The target is a recombinase from Pseudomonadota.

Target sequence: MGGVPPLGYDVDNRLLVINETEAAVVRRIFEEMLTIGSPTQIAAKLTAEGVTTKAWTTQEGQTRSGTRIDKKYLHKLLRNRIYLGELSHKGNWFSGAHSAIIDMAL

Starting nanobody, numbered sequentially like the target: QVQLVESGGGLVQAGGSLRLSCAASGFTDDFDFAAWYRQAPGKEREWVAAINVYLGIIRYADSVKGRFTISRDNAKNTVYLQMNSLKPEDTAVYYCNVRDLDDYDDANQYWGQGTQVTVSA

A model of the two together, with the target as the first chain:
Amino acid sequence: MGGVPPLGYDVDNRLLVINETEAAVVRRIFEEMLTIGSPTQIAAKLTAEGVTTKAWTTQEGQTRSGTRIDKKYLHKLLRNRIYLGELSHKGNWFSGAHSAIIDMAL
Amino acid sequence: QVQLVESGGGLVQAGGSLRLSCAASGFTDDFDFAAWYRQAPGKEREWVAAINVYLGIIRYADSVKGRFTISRDNAKNTVYLQMNSLKPEDTAVYYCNVRDLDDYDDANQYWGQGTQVTVSA
Repeated sequence: MGGVPPLGYDVDNRLLVINETEAAVVRRIFEEMLTIGSPTQIAAKLTAEGVTTKAWTTQEGQTRSGTRIDKKYLHKLLRNRIYLGELSHKGNWFSGAHSAIIDMAL
Repeated sequence: QVQLVESGGGLVQAGGSLRLSCAASGFTDDFDFAAWYRQAPGKEREWVAAINVYLGIIRYADSVKGRFTISRDNAKNTVYLQMNSLKPEDTAVYYCNVRDLDDYDDANQYWGQGTQVTVSA
């Protein structure tokens, strides 16, 4: 399996499954952006709390820590419909087989 | 030059309805987020409702859920707040806020001058 899955998900048998610890971070980011409205403030808060991007293990068995969640990372995350349970294909979004982390309102 | 103009405020009896509009001009691109805030005399500005325009995610403050609806008209670059079942406690100046997710500069937040909503008993 190529690539590291998005923050909030792990890969199990070629399917994205929710990583609950990471998903809590993702939900917090989406909610705080709607109320606080400042990527700079959110990034600073996450950095102060030691919250990072996904950690992973190399093929050699070494654990790699995540990196700082900055404004650029937040911009990509906040536009990613994968968190609504969708997948992208040729510039369009379709329902995926995975569970959503973020609920749309009514 | 970016400008936001709120309108639709006024005096209304409790139980009534108002629709606020926030017309955005001077944008070359769409904004990513829009929100409504309100400020009553002697109180701090409080968040009321917000929309992530790109994903369609909408959230409301608990005090207004079920009564207020935020929406956007993409063609007119306008944000609305439909306010139903109004209470005297909703009396405030209502402010529109729009934001870009510009990685480089938080200065891409824009505010309107506000529109007064007064709800009489």

All structures and outcomes here come from computation, not from measurements of binding.

## Mutant 1

The starting nanobody is the first baseline. Its Arg59, in CDR2, makes a salt bridge with target Glu31, packs against Leu34 and hydrogen-bonds to the Asp103 backbone. Its Asp106, in CDR3, hydrogen-bonds to target Ser38 and Thr40. Is a colleague correct to expect weaker binding from Arg59→Tyr with Asp106→Glu?

Yes, predicted binding is weaker. Tyr59 rests against target Leu34 and Leu106 but loses the salt bridge, while Glu106 keeps its hydrogen bond only to Ser38. Either loss could be responsible.

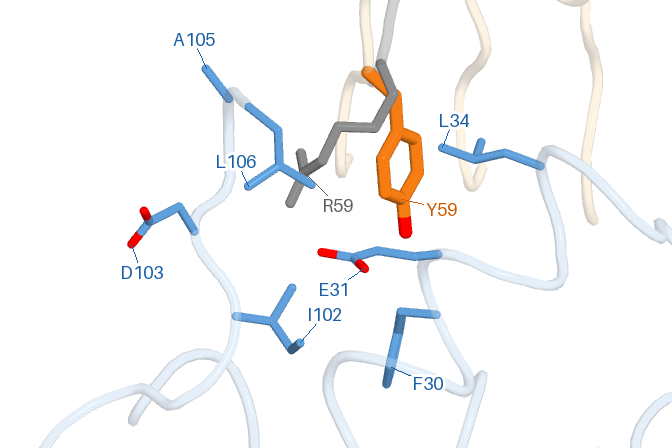
Arg59→Tyr near target Glu31, Leu34 and Leu106, with the old side chain gray, the new one orange and target residues blue. Only one of the repeated predictions is pictured each time, with dashes for its possible hydrogen bonds; a bond that most other predictions lack is treated as absent in the text.

## Mutant 2

Binder Arg59 still pairs with target Glu31, and binder Asp106 with target Ser38 and Thr40. What is the verdict on Arg59→Glu with Asp106→Thr?

Very unfavorable: predicted binding is far weaker, and no reliable pose emerges. Reversing one charge and removing another plausibly disrupts two polar anchors at once.

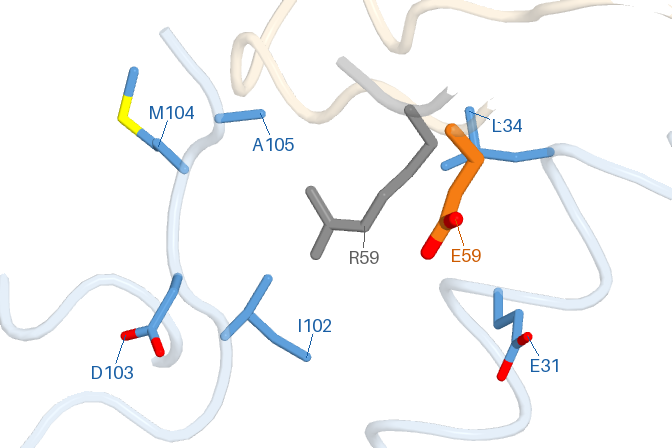
Arg59→Glu near target Glu31, Leu34 and Asp103.

## Mutant 3

True or false: Arg59→Glu alone, replacing the binder's partner for target Glu31, changes predicted binding very little.

False; it deteriorates. Glu59 still touches target Leu34 but puts a negative charge beside Glu31, which probably repels it. The drop is smaller than in mutant 2, suggesting that Thr106 adds to the damage there.

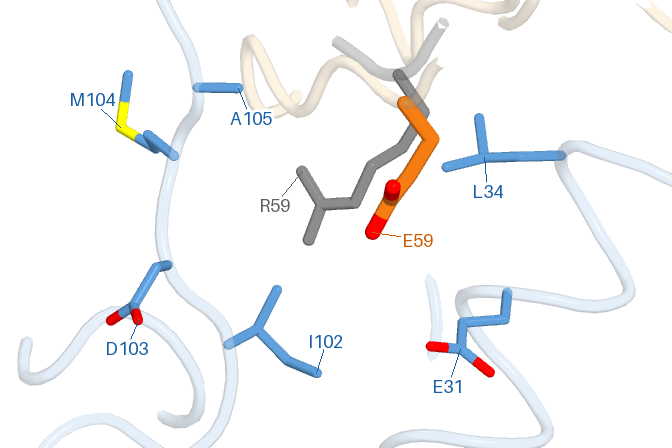
Arg59→Glu with target Glu31, Leu34 and Asp103.

## Mutant 4

In CDR2, binder Asn52 hydrogen-bonds to the backbone of target Leu78, and binder Ile57 lies against target Phe30, Leu84 and Ile102. Would Asn52→Ile with Ile57→Val bind any differently?

Yes, more strongly in the prediction, and this becomes the baseline. Ile52 packs against target Phe30, Met33 and Leu34, while Val57 meets Phe30, Ile102, Met104 and Leu106. Covering this greasy surface seems worth more than the lost hydrogen bonds, though the two mutations share the credit.

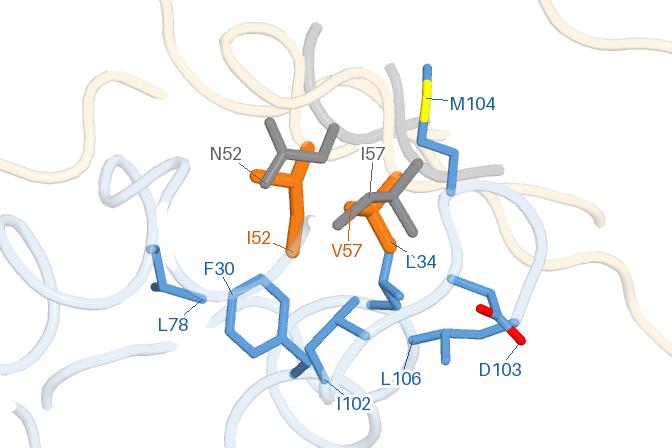
Asn52→Ile and Ile57→Val among target Phe30, Leu34, Leu78 and Ile102.

## Mutant 5

Binder Val57 sits against target Phe30, Ile102, Met104 and Leu106, and binder Ile58 makes backbone hydrogen bonds with the last two. Will Val57→Asp with Ile58→Leu engage the target more strongly?

No, far less strongly, according to the model, which finds no dependable pose. Burying a carboxylate among hydrophobic residues is costly, so Asp57 is the likelier cause, but Leu58 may contribute.

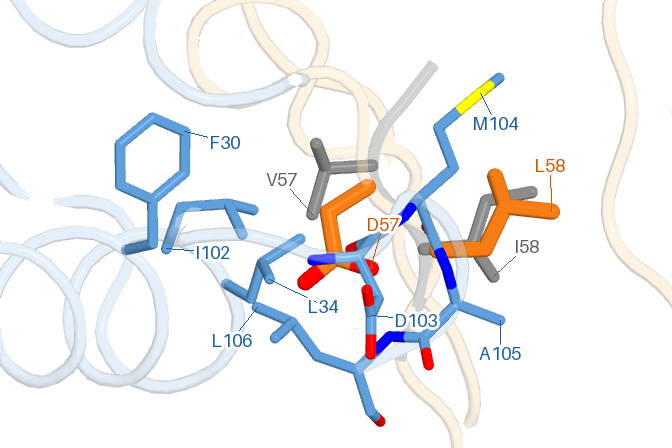
Val57→Asp and Ile58→Leu, laid onto the baseline's pose, near target Phe30, Ile102, Met104 and Leu106.

## Mutant 6

Binder Asp32, in CDR1, forms a salt bridge with target Arg79. Is the Asp32→Ala mutant a poorer binder than the baseline?

Yes, it is predicted to be poorer. Ala32 makes no lasting contact with the target. Binder Tyr54 picks up a hydrogen bond to Arg79, but this apparently cannot replace the charge pair.

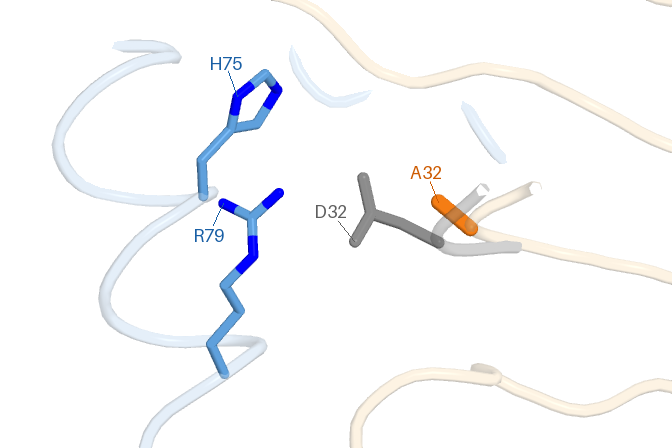
Asp32→Ala near target His75 and Arg79.

## Mutant 7

Binder Gly56, in CDR2, only grazes target Met104. A colleague suspects that Gly56→Ile weakens binding. Does the model agree?

No, predicted binding is comparable, and the baseline stays. Ile56 packs against Met104, but binder residues 54 and 58 each lose a backbone hydrogen bond to the target. The gain and losses may cancel.

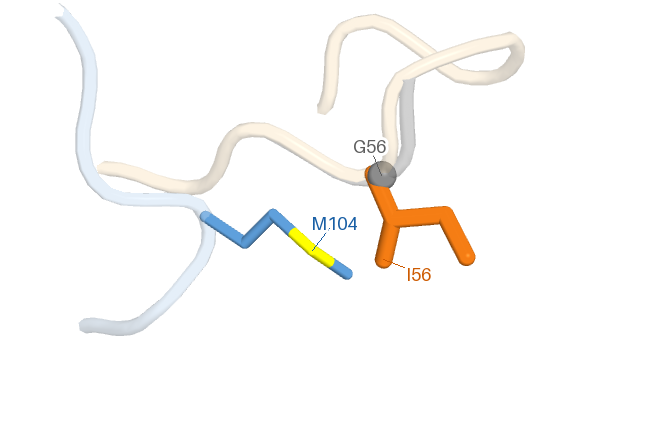
Gly56→Ile beside target Met104.

## Mutant 8

Binder Leu55, in CDR2, nestles among target Phe30, Leu84 and the stretch from Leu78 to Arg81. Binder Leu101, in CDR3, touches target Met33, Pro39 and His75. What is the verdict on Leu55→Glu with Leu101→Lys?

Unfavorable: computed binding is weaker. Glu55 hydrogen-bonds to the backbone of target Arg79 and Asn80 but leaves Phe30 and Leu78, and Lys101 makes only a backbone hydrogen bond to His75. The new polar contacts seem not to repay the lost packing, though neither mutation is isolated.

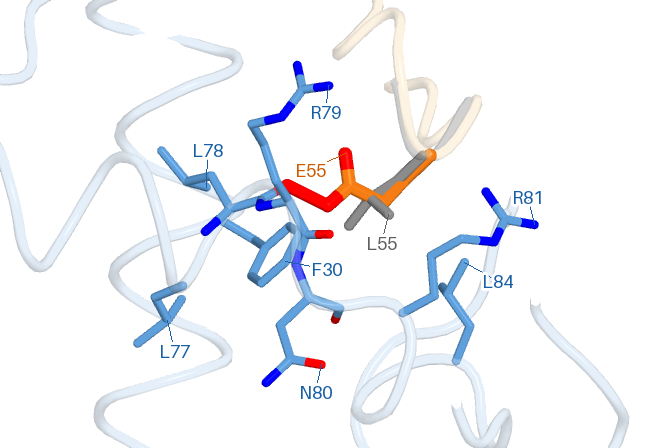
Leu55→Glu among target Phe30, Leu78, Arg79, Asn80 and Leu84.

## Mutant 9

In CDR2, binder Ala50 touches target Leu34, while binder Tyr54 lies against target Arg79 and Arg81 and hydrogen-bonds to Arg81 through its backbone. True or false: Ala50→Leu with Tyr54→Asp makes little difference.

False; predicted binding deteriorates sharply, leaving no trustworthy pose. Leucine may be too bulky beside Leu34, and aspartate, despite a charge that suits arginines, lacks the ring's broad surface. The two effects cannot be separated.

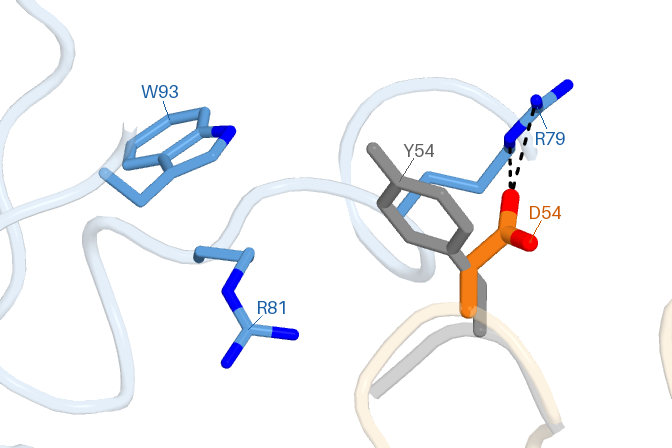
Tyr54→Asp near target Arg79, Arg81 and Trp93.

## Mutant 10

Binder Arg59 now packs against target Leu34 and Leu106 while keeping its salt bridge to Glu31. Would Arg59→Trp bind any differently?

Yes, more weakly in the model. Trp59 reaches target Phe30, Leu34, Ile102 and Ala105 and hydrogen-bonds to the Asp103 backbone, but the salt bridge is gone and the pose shifts. As with tyrosine and glutamate, losing the positive charge beside Glu31 is a likely cost.

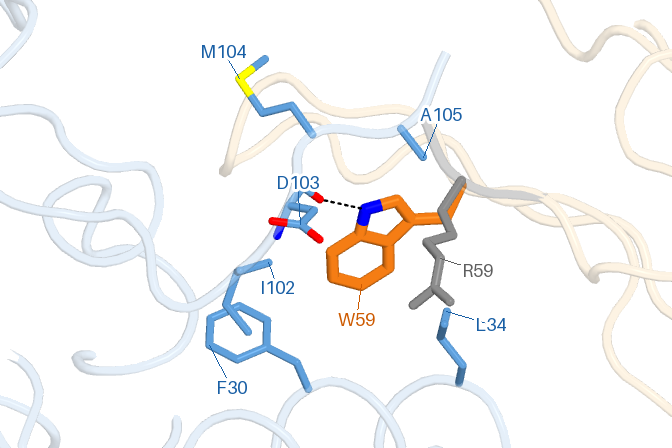
Arg59→Trp near target Phe30, Leu34, Ile102 and Ala105, with the old binder laid onto the new pose.

## Mutant 11

Binder Ile52 covers target Phe30, Met33 and Leu34, while binder Asp106 only brushes target Ser38 and Gln41 in this baseline. Will Ile52→Met with Asp106→Tyr engage the target more strongly?

No, predicted binding is weaker. Met52 keeps isoleucine's partners and adds target Leu78, and Tyr106 rests on Ser38, while binder residues 55, 57 and 58 lose some contacts. These changes offer no clear explanation.

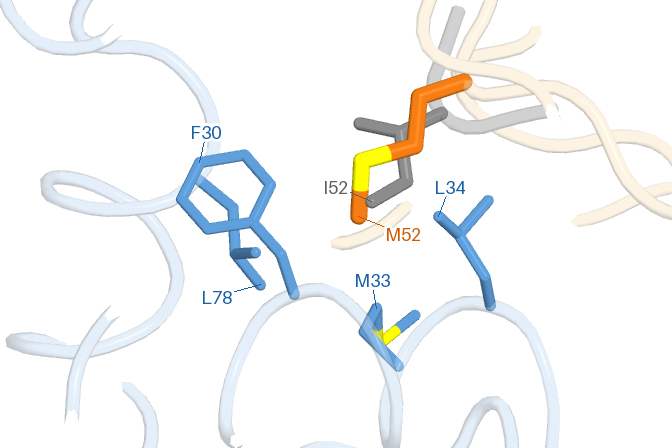
Ile52→Met among target Phe30, Met33, Leu34 and Leu78.

## Mutant 12

Binder Phe33, in CDR1, packs against target Met33, Leu34 and Gly37, and binder Leu101 against target Met33, Pro39 and His75. Is the mutant with Phe33→Tyr and Leu101→Gly a poorer binder?

No, it is predicted to be better and becomes the baseline. Tyr33 keeps the ring's contacts and adds a hydrogen bond to the backbone of target Leu34. Gly101 hardly meets the target, but binder Tyr104 now packs against target His75. The new bond could help, as could a CDR3 with more room to settle.

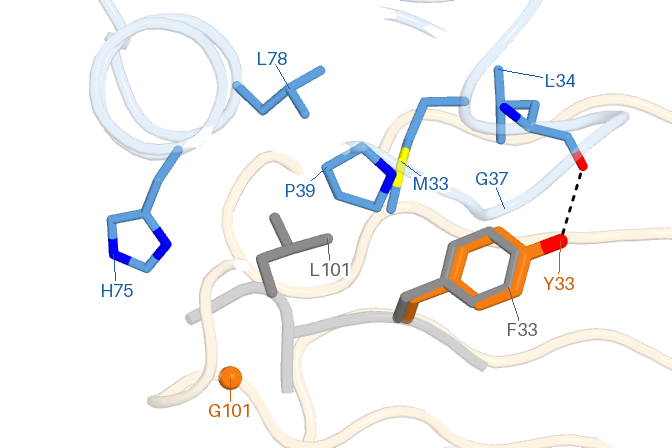
Phe33→Tyr and Leu101→Gly near target Met33, Leu34, Gly37 and His75.

## Mutant 13

Binder Tyr33 hydrogen-bonds to the backbone of target Leu34, and binder Ile52 covers target Phe30, Met33 and Leu34. Is a colleague correct to expect weaker binding from Tyr33→Phe with Ile52→Gly?

Yes, predicted binding is far weaker. Phe33 still packs but cannot make the hydrogen bond, and Gly52 scarcely reaches Leu34. Since earlier baselines carry Phe33, the hydrophobic gap at binder position 52 is the stronger suspect.

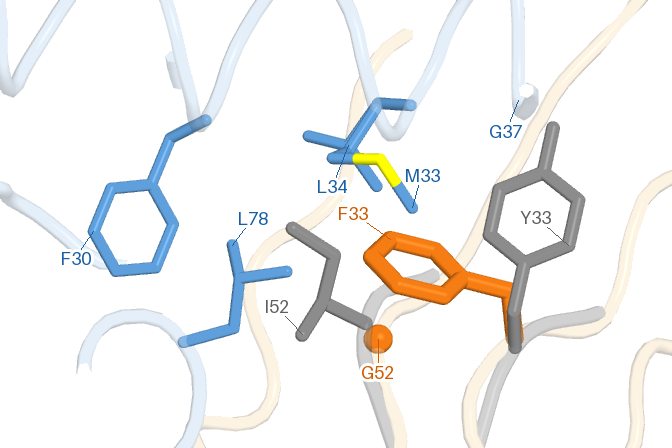
Tyr33→Phe and Ile52→Gly near target Phe30, Met33, Leu34 and Leu78.

## Mutant 14

Binder Tyr33 again bonds to target Leu34, and binder Leu55 lies among target Phe30, Leu84 and Leu78 through Arg81. What is the verdict on Tyr33→Phe with Leu55→Ile?

Indifferent: predicted binding barely changes, so the baseline stays. Phe33 keeps its packing, and Ile55 touches target Phe30, Arg81 and Leu84, with a backbone hydrogen bond to Arg81. Unless the mutations offset each other, the hydroxyl at 33 matters little and position 55 accepts either aliphatic shape.

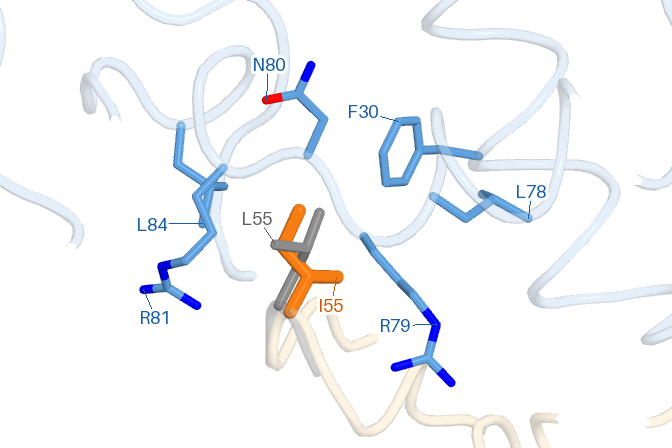
Leu55→Ile among target Phe30, Arg81 and Leu84.

## Mutant 15

Binder Arg99, in CDR3, packs against target Gly37 and hydrogen-bonds to its backbone. True or false: Arg99→Ile has little effect.

False; predicted binding improves, and this becomes the baseline. Ile99 only skims target Met33, Gly37 and Pro39, so its own contacts do not explain the gain. Binder Tyr54 regains its backbone hydrogen bond to target Arg81, and binder Arg59 its bond to target Asp103. Removing a long, charged side chain may let the rest seat better.

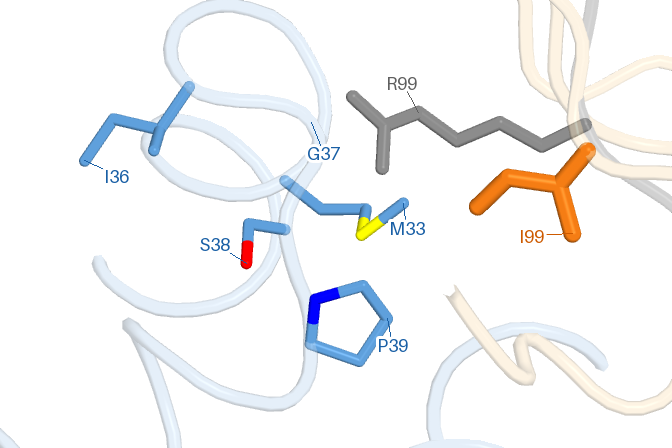
Arg99→Ile near target Met33, Gly37 and Pro39.

## Mutant 16

Binder Tyr104, in CDR3, now packs against target Met33, His75, Leu78 and Arg79. Would Tyr104→Asp bind any differently?

Yes, far more weakly in the prediction. Asp104 holds no stable contact, and binder residues 54, 59 and 102 lose hydrogen bonds to the target. The ring probably anchors CDR3 on a partly hydrophobic surface that a short carboxylate cannot cover.

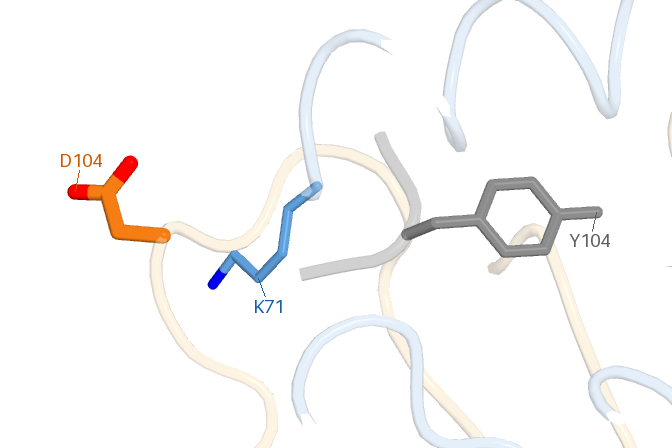
Tyr104→Asp with target Lys71, the old binder laid onto the new pose.

## Mutant 17

Binder Tyr54 lies against target Arg79 and Arg81, with a backbone hydrogen bond to the latter. Will Tyr54→Gln engage the target more strongly?

No, less strongly, as modelled. Gln54 keeps the backbone bond and the Arg79 contact but no longer packs against Arg81, and binder Asp102 loses contacts with target His75 and Arg79. An aromatic face probably suits these arginines better than a polar chain, which also fits the aspartate in mutant 9.

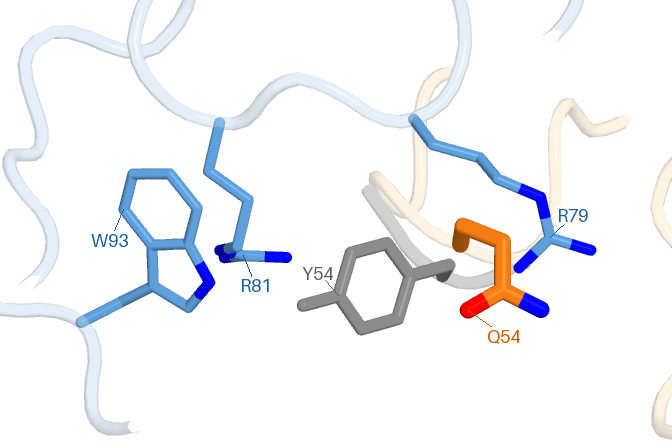
Tyr54→Gln near target Arg79, Arg81 and Trp93.

## Mutant 18

Binder Tyr33 touches target Met33 and Gly37 and bonds to the Leu34 backbone. Binder Leu55 contacts target Phe30, Leu78, Arg79, Arg81 and Leu84. Is the mutant with Tyr33→Phe and Leu55→Phe a poorer binder?

Yes, it is predicted to be far poorer. Phe33 packs without the hydrogen bond, Phe55 trades target Arg81 for Asn80, and binder residues 57, 59 and 102 lose contacts. Phe33 is tolerated in mutant 14, on an earlier baseline, so an oversized ring at 55 is the likelier cause.

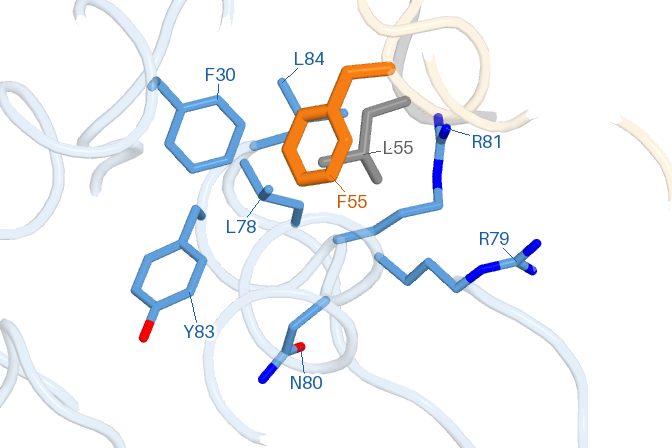
Leu55→Phe among target Phe30, Leu78, Asn80, Arg81 and Leu84.

## Mutant 19

Binder Gly56 grazes target Met104. Binder Arg59 pairs with target Glu31, touches Leu34 and hydrogen-bonds to the backbone of Asp103 and Met104. A colleague expects Gly56→Pro with Arg59→Asn to weaken binding. Does the model agree?

Yes, predicted binding is weaker. Pro56 still only grazes Met104, and Asn59 touches target Leu34 and Leu106 without arginine's polar bonds. The lost salt bridge fits every other replacement at 59, though proline may also strain the loop.

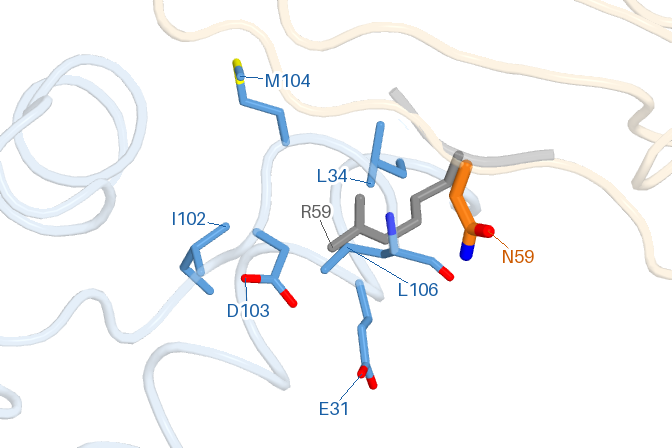
Arg59→Asn near target Glu31, Leu34, Asp103 and Leu106.

## The resulting design

The best design is mutant 15, which carries Phe33→Tyr, Asn52→Ile, Ile57→Val, Arg99→Ile and Leu101→Gly. It is predicted to bind far better than the starting nanobody, with a confidently modelled interface.

Final sequence: QVQLVESGGGLVQAGGSLRLSCAASGFTDDFDYAAWYRQAPGKEREWVAAIIVYLGVIRYADSVKGRFTISRDNAKNTVYLQMNSLKPEDTAVYYCNVIDGDDYDDANQYWGQGTQVTVSA

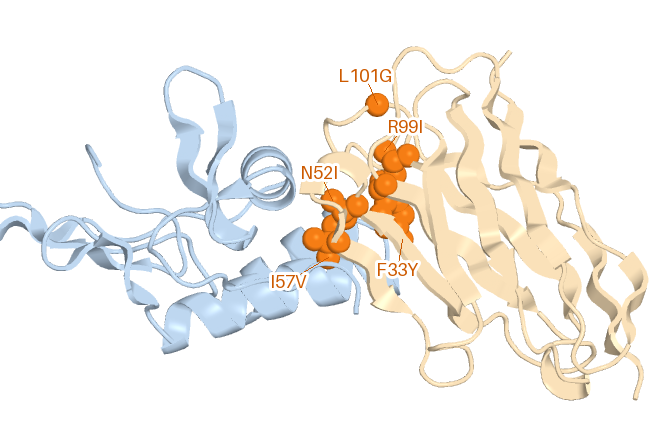
The whole final complex, with the target pale blue, the binder pale orange and side chains that differ from the start as orange spheres.

The predictions favor a hydrophobic center over target Phe30, Met33, Leu34, Leu84 and Ile102, built from aliphatic side chains: isoleucine at binder position 52, leucine or isoleucine at 55, and valine at 57. Around it they favor aromatic rings: tyrosine or phenylalanine at binder position 33, Tyr54 against target Arg79 and Arg81, and Tyr104 against target Met33, His75 and Leu78.

Complementary charges complete the modelled interface. Binder Arg59 pairs with target Glu31, and binder Asp32 with target Arg79. Binder Asp106, changed only alongside other mutations, ends up bonded to target Ser38, Thr40 and Lys71. Binder positions 99 and 101 need little direct contact, and isoleucine and glycine serve there.

The predictions disfavor replacing Arg59, removing the charge at 32, or swapping the rings at 54 and 104 for smaller polar side chains. Less certainly, since the evidence comes from paired mutations, they also disfavor acids at 55 or 57, a gap at 52, and added bulk at 50 or 55.